# Fitting a nanobody to an MmcQ/YjbR family protein

How can a binder cover oily side chains while satisfying the charges beside them? The target, an MmcQ/YjbR family DNA-binding protein, poses this problem on a largely helical surface where methionine, tyrosine and valine lie among histidines and charged residues.

Target sequence: MNGPLDSWDKAEAFALTLPGTARSTIYNMPMVMVAKNRRPFLVTGHEAKTSFAVPVDEGYAEMLMETDPDSFWQSPHYAGSGAVLVRYASPDPERVRHVIEHAHALAAVKKNRPPRKK

Starting nanobody sequence: QVQLVETGGGLVQAGGSLRLSCAASGNISLILSMGWYRQAPGKQRELVAAILSNGYAFYADSVQGRFTISRDNAKNAVYLQMNSLTPEDTAVYFCNASIVPRDDPDGTRRYWGQGTQVTVSS

In silico complex, binder last:
């Protein structure tokens, strides 16, 4: 189903259609990860009222913000990082889906995330 | 040990077309995004177009509808087809890529080519 991605529940539902994914939390924030290596690619993030966070690479985050600032931005918390904030109000949910797919592909090639220390 | 090499620049009359090519070589596990930036004399470098690992493309407003970016993953290459060129398109065009190196899958790096001159005469 290709509907709007204007809430966490809808963005999460789309992310979970991608291969090998699972729900979890990171720093008590809901997230979706690649299950095999536990690497997140979709996180509620620090601006959760308006946006969710997508870890990408730093160069790609800059490109997204330059080409579509109505959809993509960074707060000071994420500035200079490989994560971009995606506005729930984005007018282009198809572009947002492609960015989520890209983040999933990036996460899938990474080494296993270290377990939490206990 | 990653290199990006641009080709295809040159002189063209207004209304004409050029096709730029950029090939990546070296210690590459995955090419995430590729793109083209340009810089005219006395101006800041600006994004022209970018293409995601899944083939989805983004364009600056000034080139939308005239330029097409594409990639060939088998050749680790990106292309920019530039149609309906105007003198305002005159610039050095730089290839850019975000690349996961073979020996550091958590260490994405951004690489730049040396640039290729495009000159559009009136």
């Amino acid at each position: 189903m290709n509907g709007p991605l204007d809430s966490w529940d809808k963005a999460e539902a789309f992310a979970l259609t991608l291969p090998g994914t699972a729900r979890s939390t990171i720093y008590n924030m809901p997230m979706v990860m690649v299950a095999k290596n536990r690497r997140p690619f979709l996180v509620t993030g620090h601006e959760a009222k308006t946006s969710f966070a997508v870890p990408v690479d730093e160069g790609y985050a800059e490109m997204l913000m330059e080409t579509d600032p109505d959809s993509f931005w960074q707060s000071p918390h994420y500035a200079g990082s490989g994560a971009v904030l995606v506005r729930y109000a984005s007018p282009d949910p198809e572009r947002v889906r492609h960015v989520i797919e890209h983040a999933h592909a990036l996460a899938a090639v990474k080494k296993n995330r270290p377990p939490r220390k206990k | 040990q990653v290199q990006l090499v641009e080709t295809g620049g040159g002189l063209v009359q207004a209304g004409g077309s050029l096709r730029l090519s950029c090939a990546a070589s070296g210690n590459i596990s995955l090419i995430l995004s590729m793109g083209w930036y340009r810089q005219a004399p006395g101006k800041q470098r600006e994004l022209v177009a970018a293409i995601l690992s899944n083939g989805y493309a983004f364009y600056a407003d000034s080139v939308q509808g005239r330029f097409t970016i594409s990639r060939d993953n088998a050749k680790n290459a990106v292309y920019l087809q530039m149609n309906s060129l105007t003198p305002e398109d005159t610039a050095v065009y730089f290839c850019n890529a975000s690349i996961v190196p073979r020996d550091d899958p958590d260490g994405t790096r951004r690489y730049w080519g040396q640039g290729t001159q495009v000159t559009v005469s009136s």

Everything said here about structures and binding comes from computed predictions rather than measurements. Each mutant is built on and compared with the reference, the best design so far. Substitutions are always in the nanobody, and numbering runs sequentially along each chain, not by an antibody scheme.

## L52F and R110V

In CDR2, L52 rests against target Y60, H98 and H102, while R110 in CDR3 touches target G59 and forms a salt bridge with E62. What happens with phenylalanine and valine in their places?

The pair is predicted to impair binding severely, and no reliable complex emerges. Valine cannot keep the salt bridge, and the ring may crowd its neighbors.

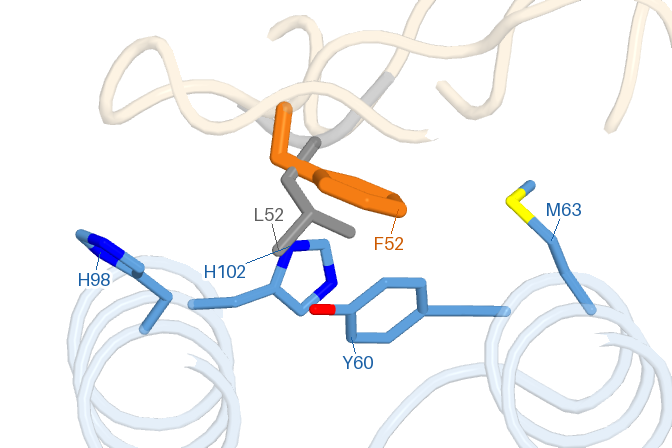
L52F near target Y60, H98 and H102, with the old side chain gray, the new one orange and target residues blue. Each close-up shows one of several predicted models, with close polar atoms joined by dashes; a bond that most other predictions lack is treated as absent in the text.

## F58T and D106G

F58 in CDR2 contacts target L64 and R95, and D106 in CDR3 pairs with target R39. How do the smaller threonine and glycine fare?

Predicted binding is greatly impaired, leaving the nanobody's placement uncertain. Losing nonpolar surface, a charge pair or both could be responsible.

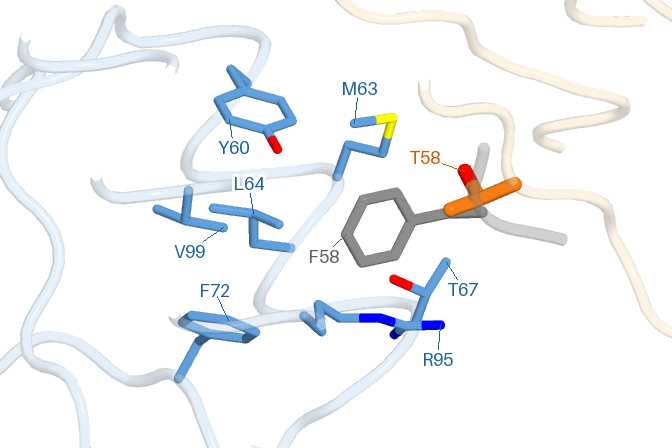
F58T beside target Y60, L64 and R95.

## L32N and F58D

L32 in CDR1 lies against target D57, H102 and L106. What if it becomes asparagine while F58, beside target L64 and R95, becomes aspartate?

Binding is predicted to stay about the same, so neither substitution is kept. N32 hydrogen-bonds to target D57, and D58 forms a salt bridge with target R95. These gains may offset reduced packing and the loss of hydrogen bonds from nanobody S53 and N54.

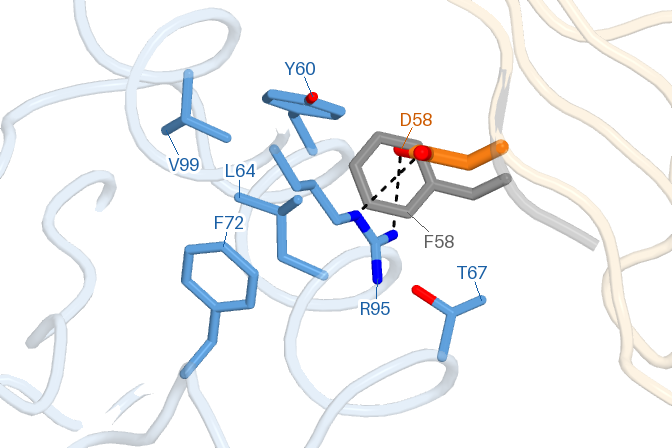
F58D beside target L64 and R95.

## S33Y and S53R

S33 in CDR1 only grazes target Y60, M63 and H102, while S53 in CDR2 hydrogen-bonds to that histidine. What do the larger tyrosine and arginine do?

They leave predicted binding essentially unchanged, and the reference stands. Y33 lies against target Y60 and M63 and hydrogen-bonds to the Y60 backbone, but R53 gives up the histidine bond and merely brushes target A105. Gain and loss may cancel.

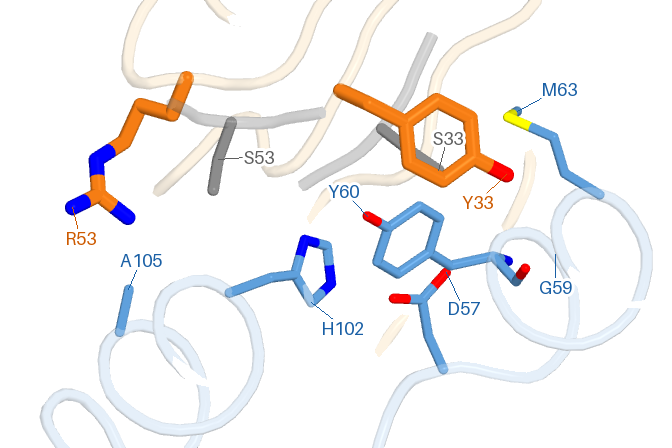
S33Y and S53R with target Y60, M63, H102 and A105.

## P105A and R110Y

P105 in CDR3 touches target K111, and R110 pairs with target E62. How does a mutant with alanine and tyrosine compare?

It is predicted to impair binding and yields no dependable arrangement. The loop may miss proline's rigidity or arginine's charge.

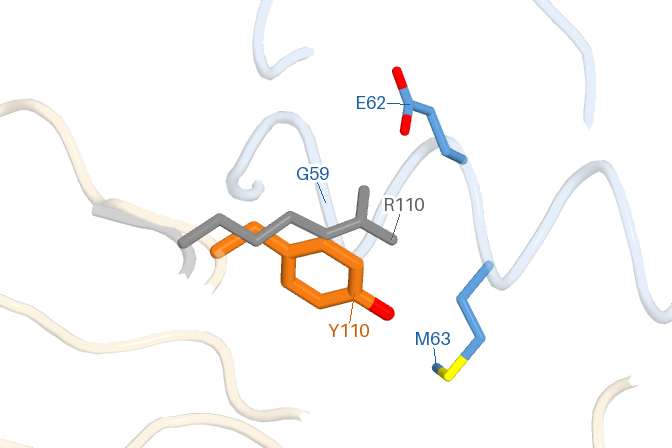
R110Y near target G59, E62 and M63.

## N54S, Y56R and D106G

In CDR2, N54 hydrogen-bonds to target H98 and E101, and Y56 contacts target R95 and H98. What if they become serine and arginine, while D106, the partner of target R39, becomes glycine?

A large impairment of binding is predicted, with no trustworthy geometry. Polar partners are probably lost, and R56 may repel target R95.

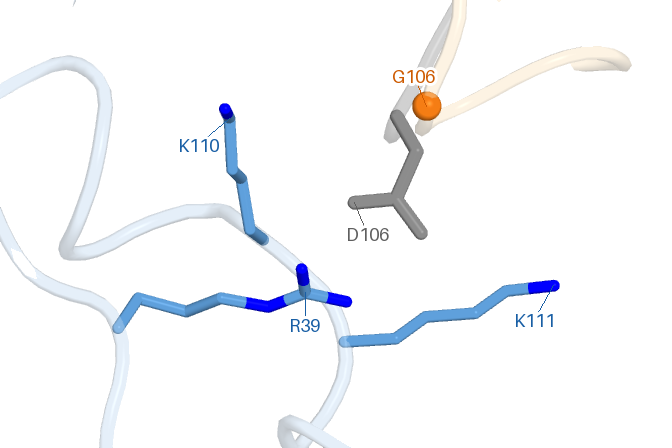
D106G near target R39, K110 and K111, with the mutant laid onto the reference's pose.

## A50I and Y59L

A50 sits against target M63, whereas Y59, also in CDR2, has no consistent target contact. What follows from isoleucine and leucine here?

These substitutions are predicted to impair binding, and the model settles on no clear complex. Isoleucine may be too bulky, or Y59 may support the nanobody's own structure.

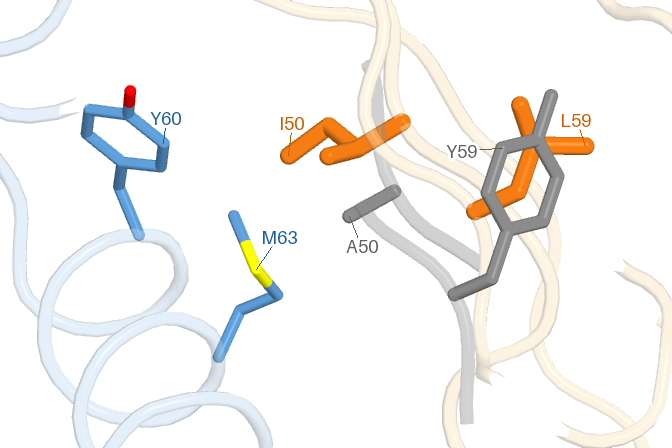
A50I and Y59L with target Y60 and M63.

## S29L, S33Y and F58L

S29 in CDR1 has no lasting target contact, S33 skims target Y60, M63 and H102, and F58 meets target L64 and R95. What do leucine, tyrosine and leucine bring?

Together they are predicted to improve binding greatly, and this mutant becomes the reference. L29 reaches target V109, as does nanobody V100. Y33 covers target G59, Y60 and M63, and L58 meets target Y60, M63 and R95. Broader nonpolar contact plausibly outweighs hydrogen bonds lost from nanobody S53 and N54, though no single substitution can take the credit.

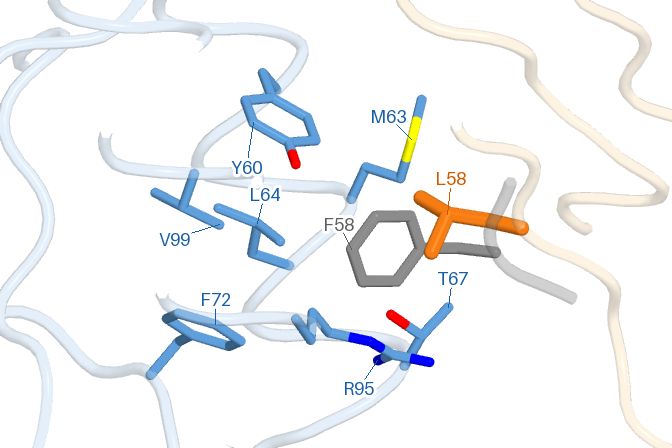
F58L among target Y60, M63, L64 and R95.

## L29F and D106I

L29 touches target V109. D106 pairs with target R39 and now also hydrogen-bonds to the backbone of target K111. How do phenylalanine and isoleucine compare?

The prediction is sharply impaired binding, without a reliable placement. Isoleucine has no side-chain charge or polar group, and the ring may fit poorly against the valine.

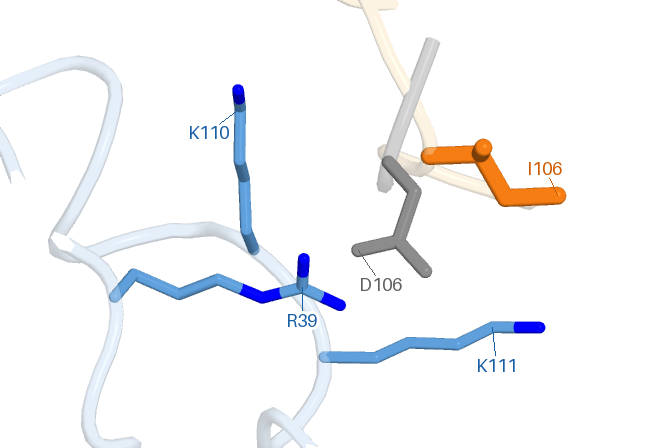
D106I beside target R39, K110 and K111.

## S53I and R109Y

S53 now only brushes target A105, and R109 in CDR3 makes no regular target contact. What happens when they become isoleucine and tyrosine?

This mutant is predicted to improve binding, and both substitutions pass into the reference. I53 nestles against target H102 and A105, probably burying more surface than serine, while nanobody Y56 loses contact with target R95. Y109 also lacks a steady partner, so contacts do not explain any part it plays.

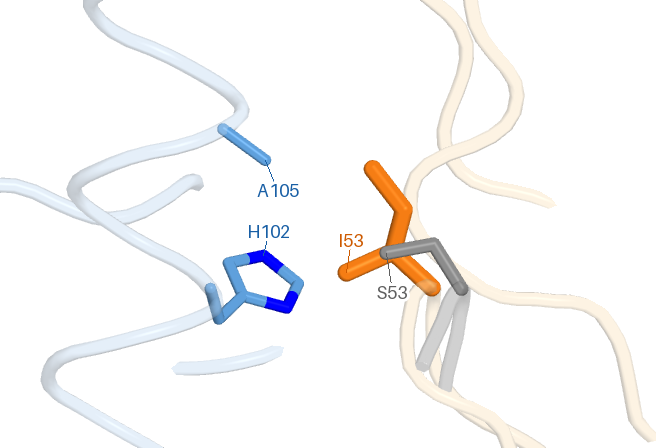
S53I beside target H102 and A105.

## N54R and V100L

N54 hydrogen-bonds to target H98 and E101, and V100 in CDR3 touches target V109. What comes of the longer arginine and leucine?

Predicted binding is heavily impaired. R54 finds no steady partner despite the nearby glutamate, and L100 shifts to target L106. Nanobody L29, I53 and T108 also lose contacts, suggesting a wider disturbance of the fit.

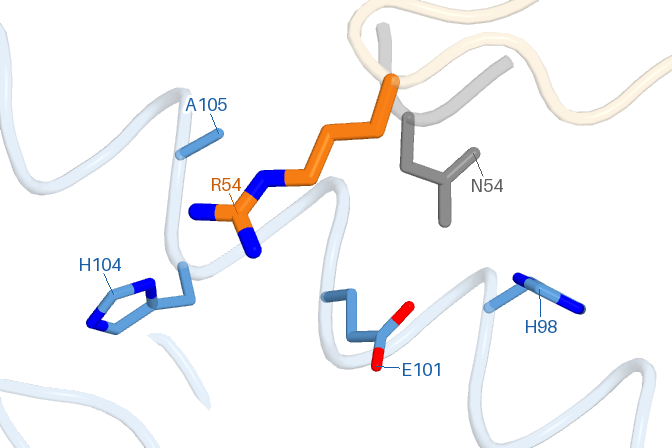
N54R near target H98, E101 and A105.

## Y56W, D106F and R110K

Y56 leans on target H98, while D106 and R110 pair with target R39 and E62. How do tryptophan, phenylalanine and lysine fare?

The combination is predicted to impair binding strongly. W56 retains the histidine contact and K110 the salt bridge, while F106 spreads along target K111 to P114. That added surface may not repay the lost pairing with target R39.

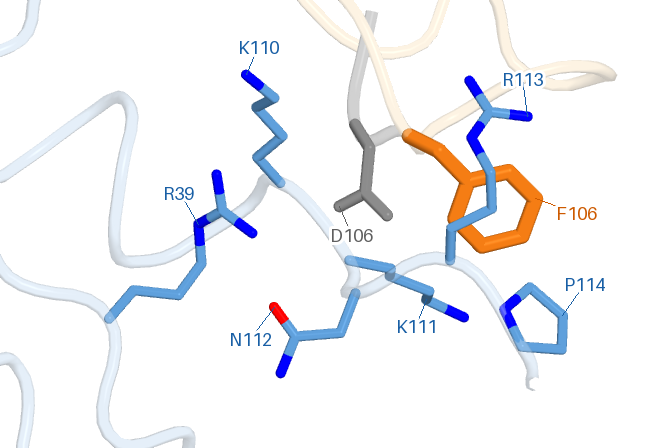
D106F with target R39 and K110 through P114.

## L52A and L58N

In this reference, L52 contacts target Y60, and L58 only skims target Y60, M63 and R95. What if alanine and asparagine replace them?

The mutant is predicted to impair binding. A52 still reaches target Y60 and N58 touches target M63, but nanobody L32 and Y37 lose target H102 and M63, respectively. The leucines may help seat their neighbors.

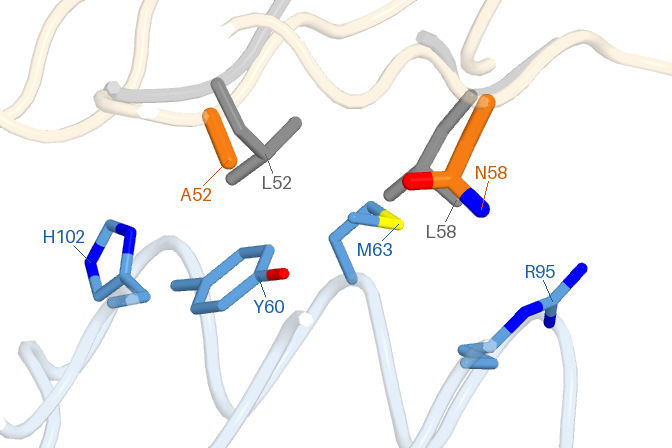
L52A and L58N with target Y60, M63, R95 and H102.

## I53A, S98N and D106F

I53 contacts target H102 and A105, S98 in CDR3 hydrogen-bonds to target D57, and D106 pairs with target R39. What is the effect of alanine, asparagine and phenylalanine?

Severely impaired binding is predicted, and no convincing complex forms. Reduced packing and the missing charge could both contribute.

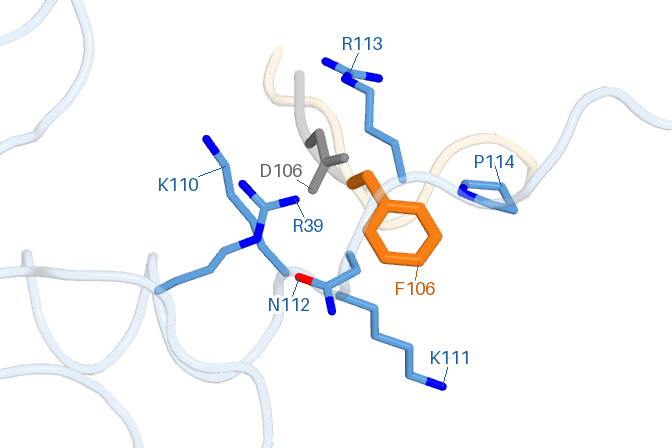
D106F near target R39, K111 and P114.

## N54Q and Y56W

N54 bonds to target H98 and E101, and Y56 rests on the same histidine. How do their larger relatives, glutamine and tryptophan, behave?

Little change in binding is predicted, so the reference stays. Q54 touches target E101 without asparagine's hydrogen bonds, while W56 gains one to target H98, perhaps in compensation.

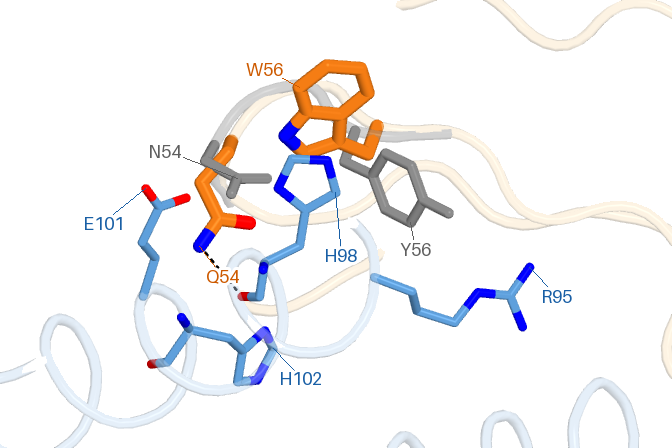
N54Q and Y56W near target H98 and E101.

## Y56I and S98N

Y56 contacts target H98, and S98 bonds to target D57. What do isoleucine and asparagine change?

They are predicted to impair binding greatly, although both keep those partners. Nanobody Y37 loses target M63 and I53 loses target A105, hinting at a shifted fit, but the contacts do not fully explain so large an effect.

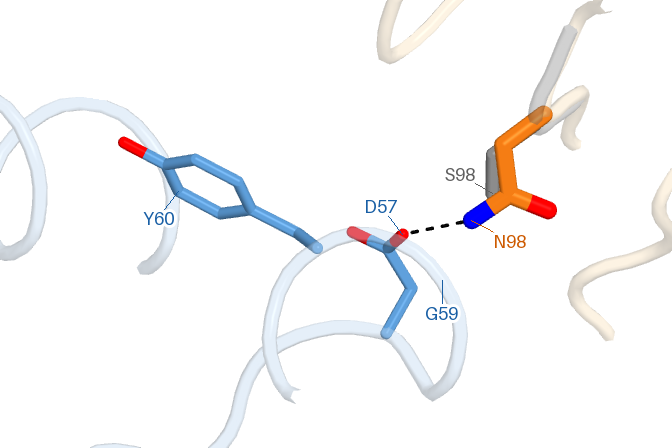
S98N beside target D57, G59 and Y60.

## L30T and P105I

L30 in CDR1 lies against target V109, and P105 against target K111. What results from threonine and isoleucine?

Modelled binding is badly impaired. Nanobody I105 and D106 gain backbone hydrogen bonds with target K110, yet T30 scarcely reaches target V109 and nanobody L29 loses it altogether. Uncovering that valine may cost more than the new bonds return.

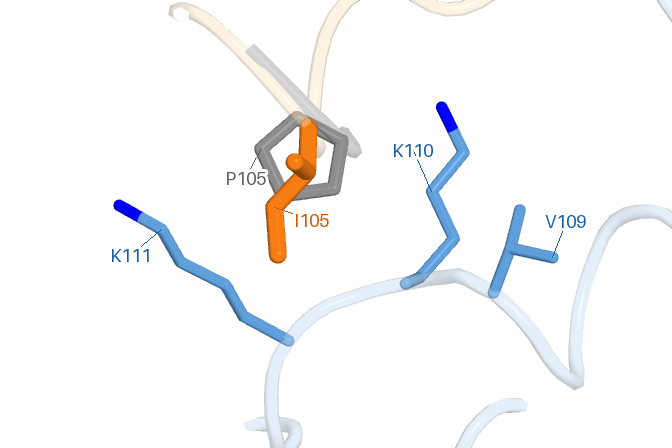
P105I with target V109, K110 and K111.

## N96A, P105R and D106L

In CDR3, N96 grazes target M63, P105 touches target K111, and D106 pairs with target R39. How do alanine, arginine and leucine do?

These substitutions are predicted to impair binding severely, leaving the complex ill defined. Removing an acid and adding a base probably suits this positively charged region poorly.

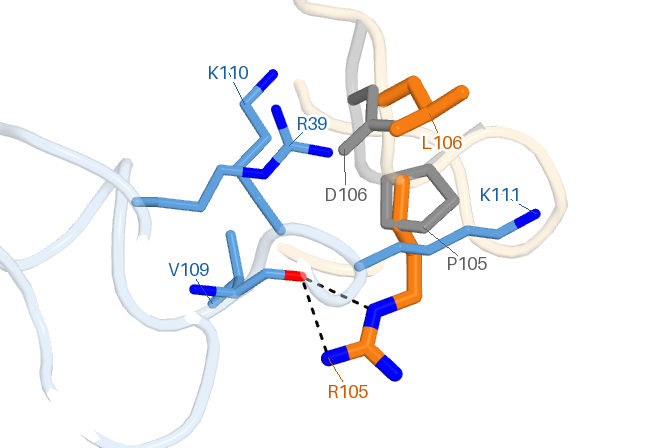
D106L and P105R near target R39, K110 and K111.

## The design with S29L, S33Y, S53I, F58L and R109Y

The best design overall carries these five substitutions. Together they are predicted to improve binding greatly over the start, and the interface is modelled with confidence.

Final nanobody sequence: QVQLVETGGGLVQAGGSLRLSCAASGNILLILYMGWYRQAPGKQRELVAAILINGYALYADSVQGRFTISRDNAKNAVYLQMNSLTPEDTAVYFCNASIVPRDDPDGTYRYWGQGTQVTVSS

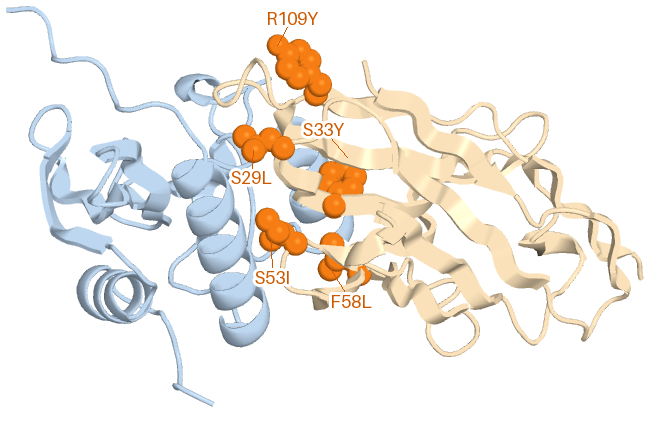
The whole final complex, with the target pale blue, the nanobody pale orange and side chains that differ from the start as orange spheres.

## What this target wants from a binder

The predictions favor closely fitted nonpolar side chains over the target's helices. Nanobody Y33, A50 and L52, with framework Y37 and L47, cover the patch around target Y60 and M63. Nanobody L32 and I53 meet target H102, an aromatic residue at position 56 lies against target H98, and L29, L30 and V100 gather around target V109. Position 58 appears more tolerant, with leucine in the best design and aspartate in a neutral mutant.

They also favor matched polar partners: nanobody D106 with target R39, R110 with target E62, the small S98 with target D57, and an amide at position 54 beside target E101. Every mutant that removes the acid at 106 is predicted to impair binding greatly, although each carries other substitutions too.

Because substitutions always come in groups, the warnings are likewise inferences. The predictions favor keeping both salt bridges and nanobody P105, and avoiding extra bulk at positions 50 and 98, a change of size at 52, and arginine at 54, 56 or 105.